# Mutating an antibody Fv against a DUF1877 family protein

The target was a DUF1877 family protein from Pseudomonadota.

Target sequence: MSIRGTFYAVTDSQLARVLEGSLDGDDFLAGHSPEAPAERFSGGEAVWYELTKLLGPEDGCGVEGTEVIPEGGAYSFSADVQRISGRLSALDREELTRRYAELDTDFAFDEIYAAILGLVPFYQRLAATKLAMLFNVR

The site was a largely acidic surface formed by helices, strands and loops, with hydrophobic side chains among the charges. The binder was an antibody Fv of 226 residues.

Starting heavy (VH) and light (VL) sequences: VH: QVKLVQSGAEVKKPGASVKVSCKASGYTFTRYAIAWVRQAPGQGLEWIGEIRPRSGETNYAQKFQGRATMTADTSTSTVYMELSSLRSEDTAVYYCARILGTRSGMGVWGQGTTVTVSS VL: DIQMTQSPSSLSASVGDRVTITCQASQDIYYRLNWYQQKPGKAPKLLIYYTSRLYSGVPSRFSGSGSGTDYTFTISSLQPEDIATYYCQQSYDYPPTFGGGTKVEIK

Predicted complex (target, then binder):
């Protein structure tokens, strides 16, 4: 079983309760809870590591890391998502290519870039609906 | 119930070391970082450092680099903070606290451990 | 280190009054501002994190707001049990740093 990275659209309240421990994050993300994330983005599950290296916290992989849900993850509350959506939409291919050149990976740039292009509209939906983002690798 | 229970009060001479324990219960120990914060008599709060029990990764305030050592024992759900080369200004109540996330608030606090450094 | 300037250092108010405490950071901290209550002889208790998020079990009369460098903590209607010292804390950059505290008393 390979480790995969998934982005989840969640409410600020859901995120807060996961971080506080009153909502079990494993159950919540696995669908073993009365409530669920509003949306998930899986385009790029296999390239999650490369995404964390190319994007970093301010460009879409979550402004805060957390170990609350194994095997780890990151998150952004909705106020941060507003800022990040704008920054992610403004990233250009040339800058990402320069970052890719420093990365030791077997994945092609275009595969990773396609995942980033999929994240743009995902973040735009989160910003428009004032949702938070939870990213988890498992 | 999420709970942090600290070891008892300590009296030390200058130059000695102290090791304070913080036993966690009521949650999955490896999922949350533990910070250490101290408060000198009549003073405010001062962050010392934190440890991530899963990896053992630590971060210390520059003031305590080289003097503070934090460790975690996952088999007993206990973190330890050792402060060496004690001085009278290290007299304080030392608290452990569970952090909500890596850069979030400290949601659950231990009861505190009084460390008195006197000649 | 990020300096946190908390005002006032003390205040005295009547039960039912609106109480406001401010905290200013020496640089932008992007909403990573937390508020704690501490009673004499007790450990601090987290009231608010991420500027405005009430921690579990905290009464709704407590609130927080702000952005950039300027943050505000409010007790909408002061109660006798709110006598305590209140601290702000930034959690944006290492080391996390606290304000100097505000002692709140009932007159």
């Amino acid at each position: 079983m390979s480790i995969r990275g998934t982005f989840y659209a969640v409410t600020d309240s859901q995120l807060a309760r996961v971080l506080e421990g009153s909502l079990d994050g494993d159950d919540f993300l696995a669908g073993h809870s009365p409530e669920a994330p509003a949306e998930r983005f899986s385009g790029g599950e296999a390239v999650w590591y490369e995404l964390t290296k190319l994007l970093g916290p301010e460009d879409g992989c979550g402004v805060e890391g957390t170990e609350v849900i194994p095997e780890g993850g990151a998150y952004s509350f909705s106020a941060d998502v507003q800022r990040i959506s704008g920054r992610l939409s403004a990233l250009d291919r040339e800058e990402l290519t320069r970052r890719y050149a420093e990365l030791d990976t077997d994945f092609a740039f275009d595969e990773i870039y396609a995942a980033i292009l999929g994240l743009v509209p995902f973040y735009q939906r989160l910003a428009a609906t004032k949702l938070a983002m939870l990213f988890n690798v498992r | 119930q999420v709970k942090l229970v600290q070891s008892g009060a300590e009296v030390k001479k200058p130059g000695a070391s102290v090791k304070v324990s913080c036993k966690a219960s009521g949650y999955t120990f490896t999922r949350y970082a533990i910070a250490w914060v101290r408060q000198a008599p009549g003073q405010g709060l001062e962050w010392i450092g934190e440890i991530r029990p899963r990896s053992g990764e630590t971060n210390y305030a520059q003031k305590f680099q080289g003097r503070a050592t934090m460790t975690a024992d996952t088999s007993t759900s206990t973190v330890y903070m050792e402060l060496s080369s004690l001085r009278s200004e290290d007299t304080a109540v030392y608290y452990c606290a569970r952090i909500l996330g890596t850069r979030s608030g400290m949601g659950v606090w231990g009861q505190g451990t009084t460390v008195t450094v006197s000649s | 280190d990020i300096q946190m300037t908390q005002s006032p250092s003390s205040l005295s108010a009547s039960v039912g009054d609106r109480v406001t405490i401010t905290c200013q950071a020496s640089q932008d901290i992007y909403y990573r501002l937390n508020w704690y209550q501490q009673k004499p002889g007790k450990a601090p208790k987290l009231l608010i994190y991420y500027t405005s998020r009430l921690y579990s079990g905290v009464p709704s009369r407590f609130s927080g707001s702000g952005s950039g460098t300027d943050y505000t903590f409010t007790i909408s209607s002061l109660q006798p049990e709110d006598i305590a010292t209140y601290y702000c804390q930034q959690s944006y950059d290492y080391p996390p740093t606290f304000g100097g505290g505000t002692k709140v008393e009932i007159k």

Residues were numbered sequentially along each chain, without an antibody numbering scheme. On the target, the site included Asp12, Leu19, Glu20, Ala79, Asp80 and Arg83 in helices, Val63, Glu64, Gly65 and Tyr75 in strands, and Gly21, Glu58, Glu67, Val68 and Phe77 in loops.

However plausible they seem, all structures and binding effects described here were computed, and none was measured. A script chose the mutations, and each candidate was built on the running best and compared with it.

## 1. Heavy p.Leu100Ile and light p.Tyr49Ser/p.Tyr50Trp

In the starting design, heavy Leu100 in CDR-H3 lay against target Glu20. Light Tyr49, a framework residue, touched the same glutamate and hydrogen-bonded to it, while light Tyr50 in CDR-L2 rested on target Phe77. They became isoleucine, serine and tryptophan, respectively.

The candidate was predicted to bind far worse, and the starting design remained the running best. No reliable pose emerged, so new contacts could not be assigned. Serine may have been too short to reach Glu20, or tryptophan too bulky beside Phe77, but the effects could not be separated.

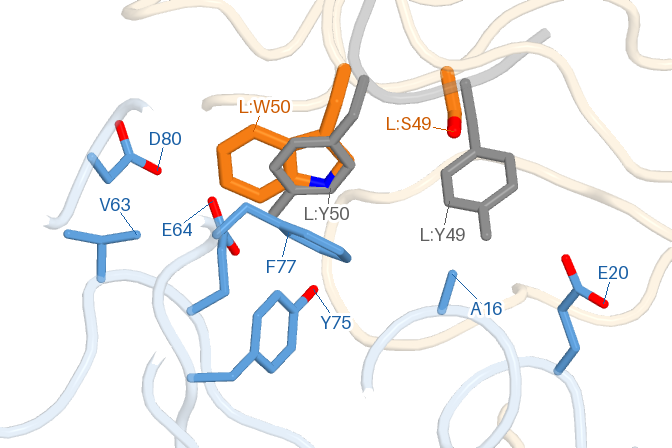
Light p.Tyr49Ser/p.Tyr50Trp, with old side chains in gray, new ones in orange and target residues, including Glu20, Phe77 and Asp80, in blue. Dashes in these pictures mark polar contacts in a single prediction; the text goes by what most predictions agree on, which may be fewer bonds.

## 2. Heavy p.Arg54Gln and light p.Tyr31His/p.Arg53Ile

Heavy Arg54 in CDR-H2, which touched target Glu67 and formed a salt bridge with Glu71, became glutamine. Light Tyr31 in CDR-L1, which lay on target Ala79, became histidine. Light Arg53 in CDR-L2, which contacted target Asp12 and Phe77 and paired its charge with Asp12, became isoleucine.

Predicted affinity increased, and all three mutations were carried forward.

Heavy Gln54 only grazed Glu67, whereas light His31 and Ile53 kept the packing of their predecessors. Elsewhere, light Ser56 gained a hydrogen bond to target Glu20, and heavy Arg31 lost its salt bridge to target Asp26. The lost ion pairs may have been worth little, since water competes well for exposed charges, and isoleucine plausibly suited the ring of Phe77. No single mutation could be credited.

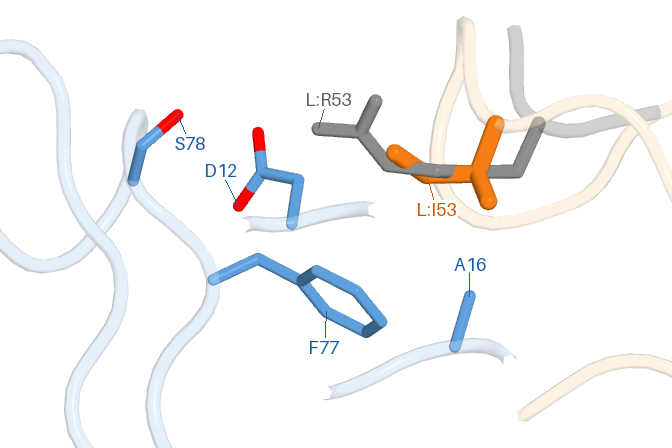
Light p.Arg53Ile with target Asp12, Ala16, Phe77 and Ser78.

## 3. Heavy p.Tyr32Phe

Heavy Tyr32 in CDR-H1 hydrogen-bonded to the target backbone at Leu19 and Gly21 and leaned on Val68. Phenylalanine removed only its hydroxyl.

The calculation disfavored the mutation, and tyrosine stayed.

Phe32 contacted target Glu20 and Val68. Heavy Gly101 gained hydrogen bonds to target Leu19 and Thr66, and heavy Thr102 met target Tyr75. These additions apparently did not make up for the hydroxyl's hold on the target backbone.

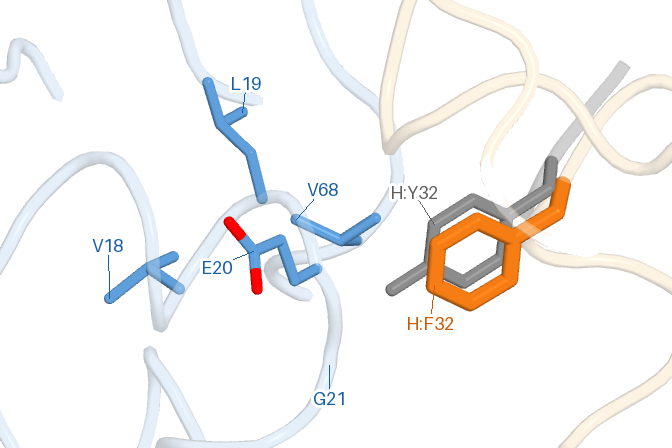
Heavy p.Tyr32Phe with target Leu19, Glu20, Gly21 and Val68.

## 4. Light p.Tyr30Trp

Light Tyr30 in CDR-L1, which only brushed target Asp80, was enlarged to tryptophan.

The change was predicted to be tolerated, with no clear gain, and it was not kept. Trp30 found no lasting partner on the target, which suggested that a larger ring had little to reach at this edge of the interface.

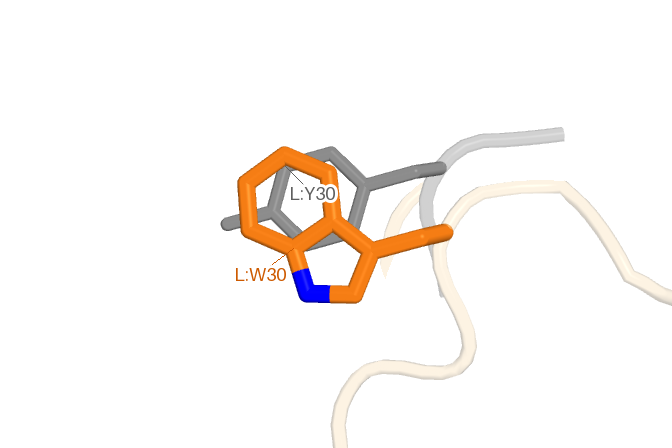
Light p.Tyr30Trp, with no target residue near enough to be drawn.

## 5. Heavy p.Arg31His

In the running best, heavy Arg31 in CDR-H1 stretched across target Glu67, Val68 and Pro70 and hydrogen-bonded to the Val68 backbone. Histidine took its place.

This candidate was predicted to bind better and became the running best.

His31 still lay against Glu67 and Val68, but without the Pro70 contact or the hydrogen bond, so the contacts did not explain the gain. Possibly a compact ring cost less to immobilize than a flexible arginine that had already lost its salt bridge.

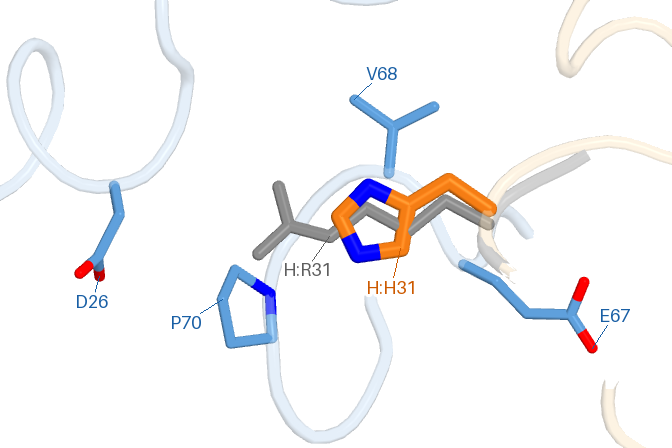
Heavy p.Arg31His with target Asp26, Glu67, Val68 and Pro70.

## 6. Light p.Arg32His

Light Arg32 in CDR-L1 formed salt bridges with target Glu64 and Asp80, while sitting near the like charge of target Arg83. It was changed to histidine.

Predicted affinity decreased sharply, and the running best stood.

His32 hydrogen-bonded to Glu64, but the salt bridges were gone, and light Tyr50 lost its bond to the Asp80 backbone. Shorter and mostly uncharged, histidine probably could not span the acidic pair as arginine had.

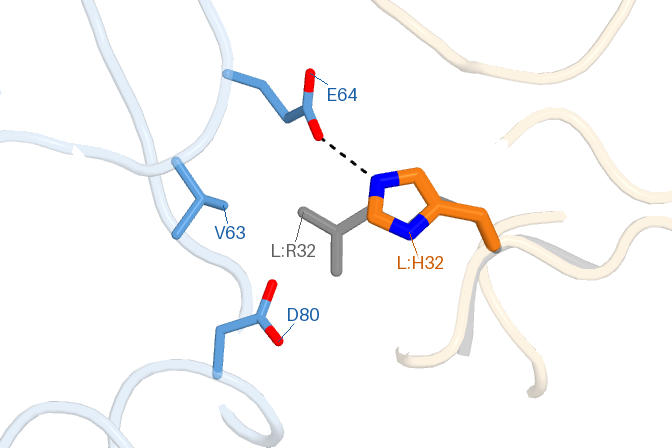
Light p.Arg32His with target Val63, Glu64 and Asp80.

## 7. Heavy p.His31Arg/p.Thr102Ser and light p.Tyr55Phe

Heavy His31, against target Glu67 and Val68, was returned to arginine. Heavy Thr102 in CDR-H3, in faint contact with target Glu64 and Tyr75, became serine. Light Tyr55 in CDR-L2, against target Glu20, became phenylalanine.

Together the mutations were predicted to be harmful, and none was retained.

Heavy Arg31 bonded to the Val68 backbone and touched Val68 and Pro70. Heavy Ser102 contacted and hydrogen-bonded to Tyr75, and light Phe55 stayed on Glu20, while light Tyr50 lost its packing against target Asp80. Undoing candidate 5 probably contributed, although the share of each mutation was unknown.

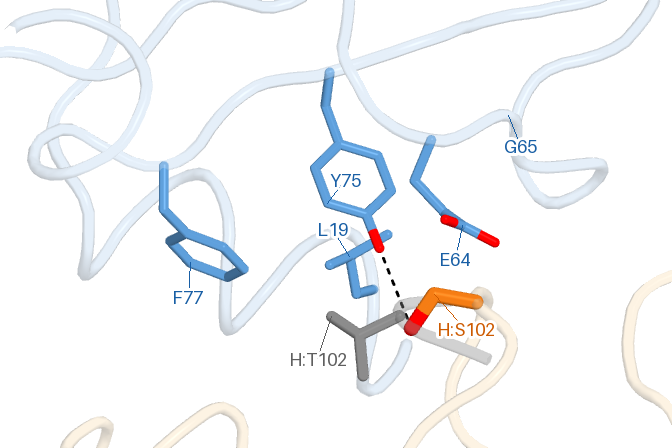
Heavy p.Thr102Ser with target Leu19, Glu64, Gly65, Tyr75 and Phe77.

## 8. Heavy p.Thr102Val

Heavy Thr102, which skimmed target Glu64 and Tyr75, was now mutated alone. Valine preserved its branched shape but replaced the hydroxyl with a methyl group.

The candidate was predicted to bind worse and was set aside.

Val102 lay on target Gly65, with a hydrogen bond between their backbones, and heavy Arg52 gained a salt bridge to target Glu67. These gains did not account for the outcome. A hydroxyl may have suited the polar surroundings of Glu64 better than a methyl group did.

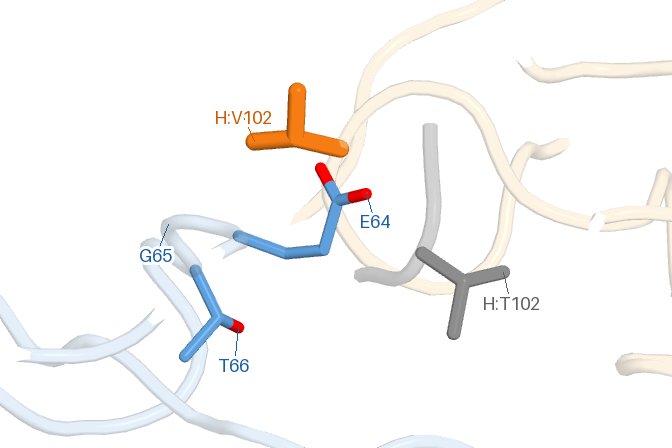
Heavy p.Thr102Val with target Glu64, Gly65 and Thr66, the old binder superimposed on the new pose.

## 9. Light p.Ser56Ala

Light Ser56 in CDR-L2 hydrogen-bonded to target Glu20 through its own backbone. It was trimmed to alanine.

The calculation favored this mutation, and it entered the running best.

Ala56 made the same backbone bond, which needed no side-chain hydroxyl. The unchanged contacts left the improvement unexplained, though shedding a polar group with no target partner may have lowered the cost of displacing water.

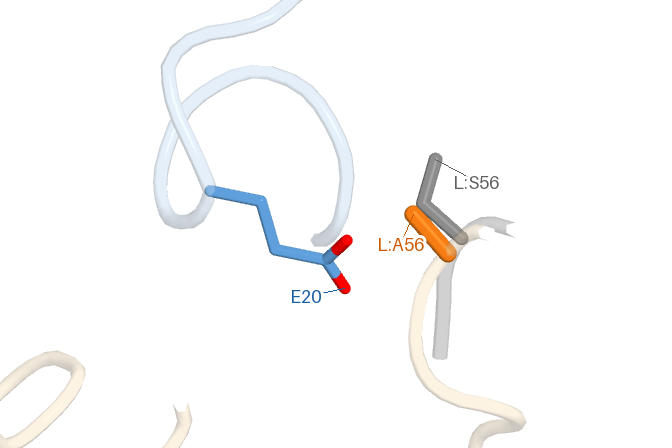
Light p.Ser56Ala with target Glu20.

## 10. Heavy p.Leu100Gln

Heavy Leu100 nestled against target Leu19 and Glu20. Glutamine put a polar amide in place of its branched hydrocarbon tip.

A decrease in affinity was predicted, so leucine was retained. Gln100 made only glancing contact with target Glu20 and Tyr75 and no longer packed against Leu19. The position seemed to need a close nonpolar fit, which the amide did not supply.

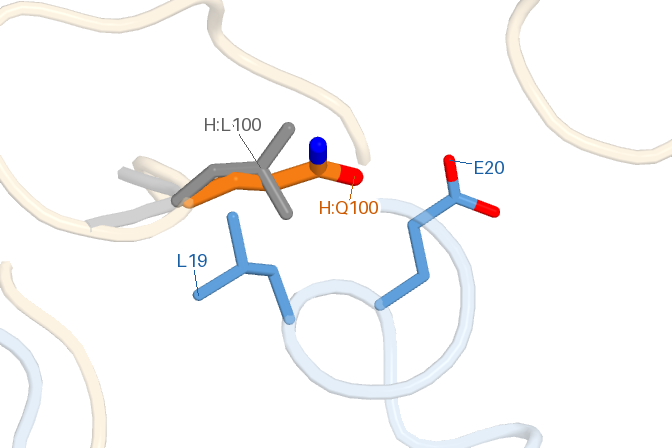
Heavy p.Leu100Gln with target Leu19 and Glu20.

## 11. Light p.Tyr30Lys

In the model of the running best, light Tyr30 now rested against target Arg83. It was replaced with lysine.

Predicted affinity was essentially unchanged, and tyrosine stayed. Lys30 came only marginally within reach of target Asp80 and formed no salt bridge. Taken with the tryptophan of candidate 4, this suggested that the side chain here contributed little.

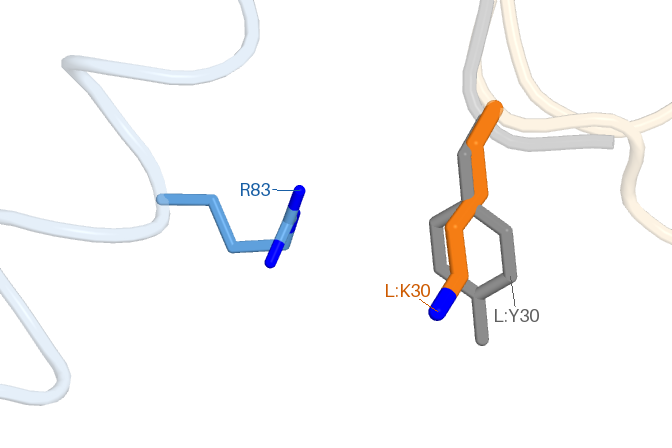
Light p.Tyr30Lys with target Arg83.

## 12. Light p.Tyr50Asn

Light Tyr50 covered target Phe77, Ala79 and Asp80, and hydrogen-bonded to the side chain and backbone of Asp80. It was mutated to asparagine.

The mutation was predicted to be severely damaging and was dropped.

Asn50 kept only the Phe77 contact, while light Arg32 picked up a contact with target Val63. Asparagine can form hydrogen bonds, but it was probably too short to reach Asp80 or to cover the surface beneath the ring.

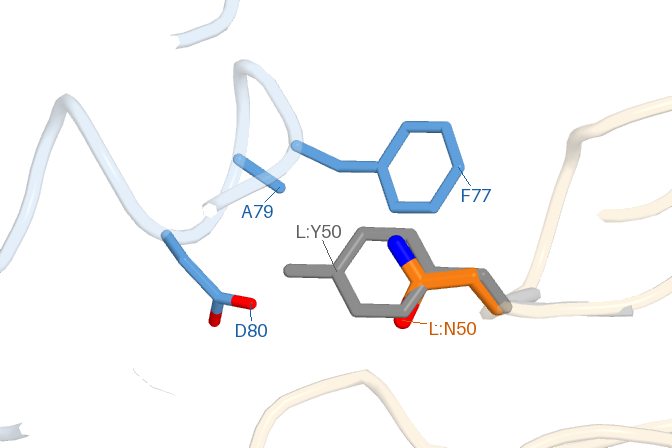
Light p.Tyr50Asn with target Phe77, Ala79 and Asp80.

## 13. Light p.Arg32Phe/p.Leu54Phe/p.Tyr55Phe

Three light residues became phenylalanine. Arg32 had lain against target Glu64 and formed salt bridges with it and Asp80. In CDR-L2, Leu54 had scarcely reached target Glu20, while Tyr55 had packed against it.

The calculation strongly disfavored this candidate, leaving the running best in place.

The binder could not be placed on the target with confidence. Loss of the arginine's charge was a likely cause, in keeping with candidate 6, but the other mutations could also have contributed.

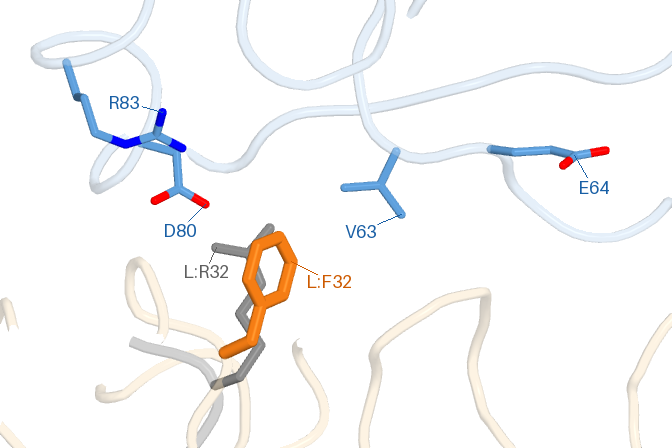
Light p.Arg32Phe with target Val63, Glu64, Asp80 and Arg83.

## 14. Light p.Tyr50Ser

Light Tyr50, spread over target Phe77, Ala79 and Asp80 and bonded to the last, was exchanged for serine, which carries its hydroxyl close to the backbone.

The candidate was predicted to bind much worse and was not carried forward.

Ser50 touched Phe77 alone. Heavy Tyr32 gained a hydrogen bond to the backbone of target Gly21, and light Arg32 gained packing and a hydrogen bond at target Val63, while heavy Arg103 lost its packing on target Glu64. A hydroxyl appeared to be of little use without a ring to carry it to Asp80.

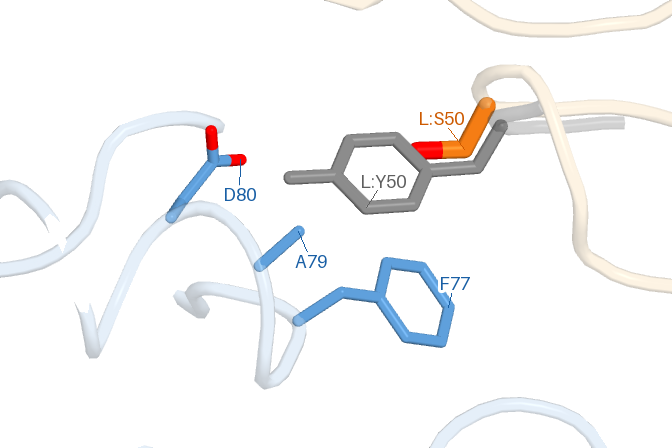
Light p.Tyr50Ser with target Phe77, Ala79 and Asp80.

## 15. Light p.Tyr50Gly

Glycine replaced light Tyr50, removing the side chain that met target Phe77, Ala79 and Asp80.

A large decrease in predicted affinity followed, and tyrosine was kept. Gly50 had no persistent contact with the target. Glycine may also have loosened the loop, but lost packing and lost bonds to Asp80 offered the simplest explanation for asparagine, serine and glycine alike.

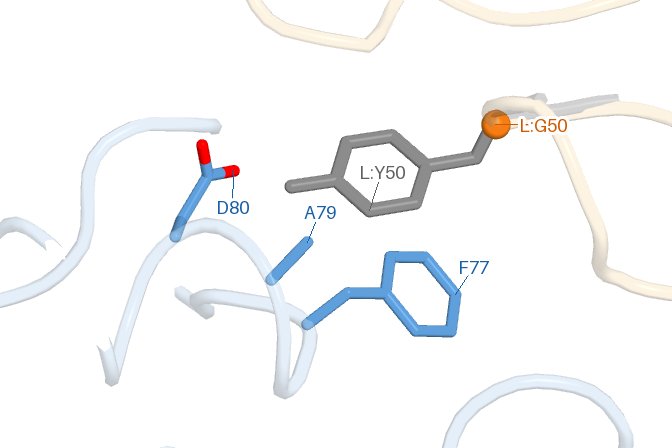
Light p.Tyr50Gly with target Phe77, Ala79 and Asp80.

## The final design

The overall best was candidate 9, which carried heavy p.Arg31His/p.Arg54Gln and light p.Tyr31His/p.Arg53Ile/p.Ser56Ala. It was predicted to bind far better than the starting design, and its interface was modelled with confidence.

Final sequences: VH: QVKLVQSGAEVKKPGASVKVSCKASGYTFTHYAIAWVRQAPGQGLEWIGEIRPQSGETNYAQKFQGRATMTADTSTSTVYMELSSLRSEDTAVYYCARILGTRSGMGVWGQGTTVTVSS VL: DIQMTQSPSSLSASVGDRVTITCQASQDIYHRLNWYQQKPGKAPKLLIYYTSILYAGVPSRFSGSGSGTDYTFTISSLQPEDIATYYCQQSYDYPPTFGGGTKVEIK

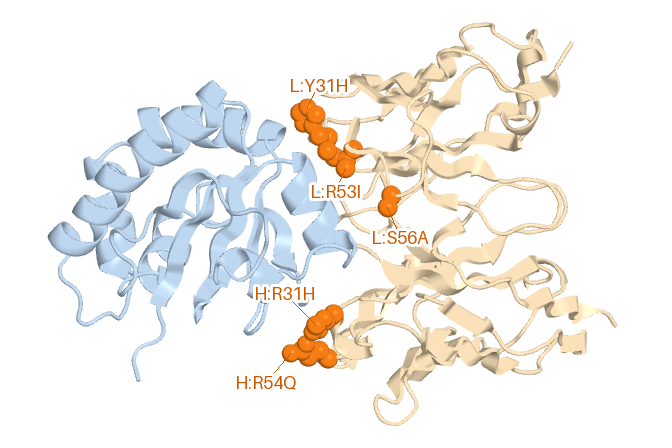
The whole final complex, with the target in pale blue, the binder in pale orange and the side chains that differ from the start as orange spheres.

## What the predictions favored against this target

The clearest preferences lay around target Glu64, Phe77 and Asp80. The predictions favored arginine at light 32, with the length and charge to bridge Glu64 and Asp80, and tyrosine at light 50, with a ring to cover Phe77 and Ala79 and a hydroxyl to reach Asp80. Heavy Arg103 formed salt bridges with target Glu58 and Glu64 in the final model, although it was never mutated.

Around target Leu19 and Glu20, they favored tyrosine at heavy 32 for its bond to the target backbone, and nonpolar leucine at heavy 100. Light Tyr49 and Tyr55 also flanked Glu20, but neither was tested alone. Alanine was preferred to serine at light 56, where the backbone made the bond.

Along target Glu64 to Val68, histidine was preferred to arginine at heavy 31, and threonine to valine at heavy 102, where it hydrogen-bonded to Glu64 and Gly65 in the final model. Heavy Gln54, light His31 and light Ile53 were favored only as a group, and light 30 accepted tryptophan or lysine without benefit.

The predictions argued against shrinking light Tyr50, removing the charge of light Arg32, stripping the hydroxyl from heavy Tyr32 or Thr102, and making heavy Leu100 polar. They also gave no general reward for positive charge on this acidic surface: the final design had three fewer arginines than the start, while keeping those that met target Glu64.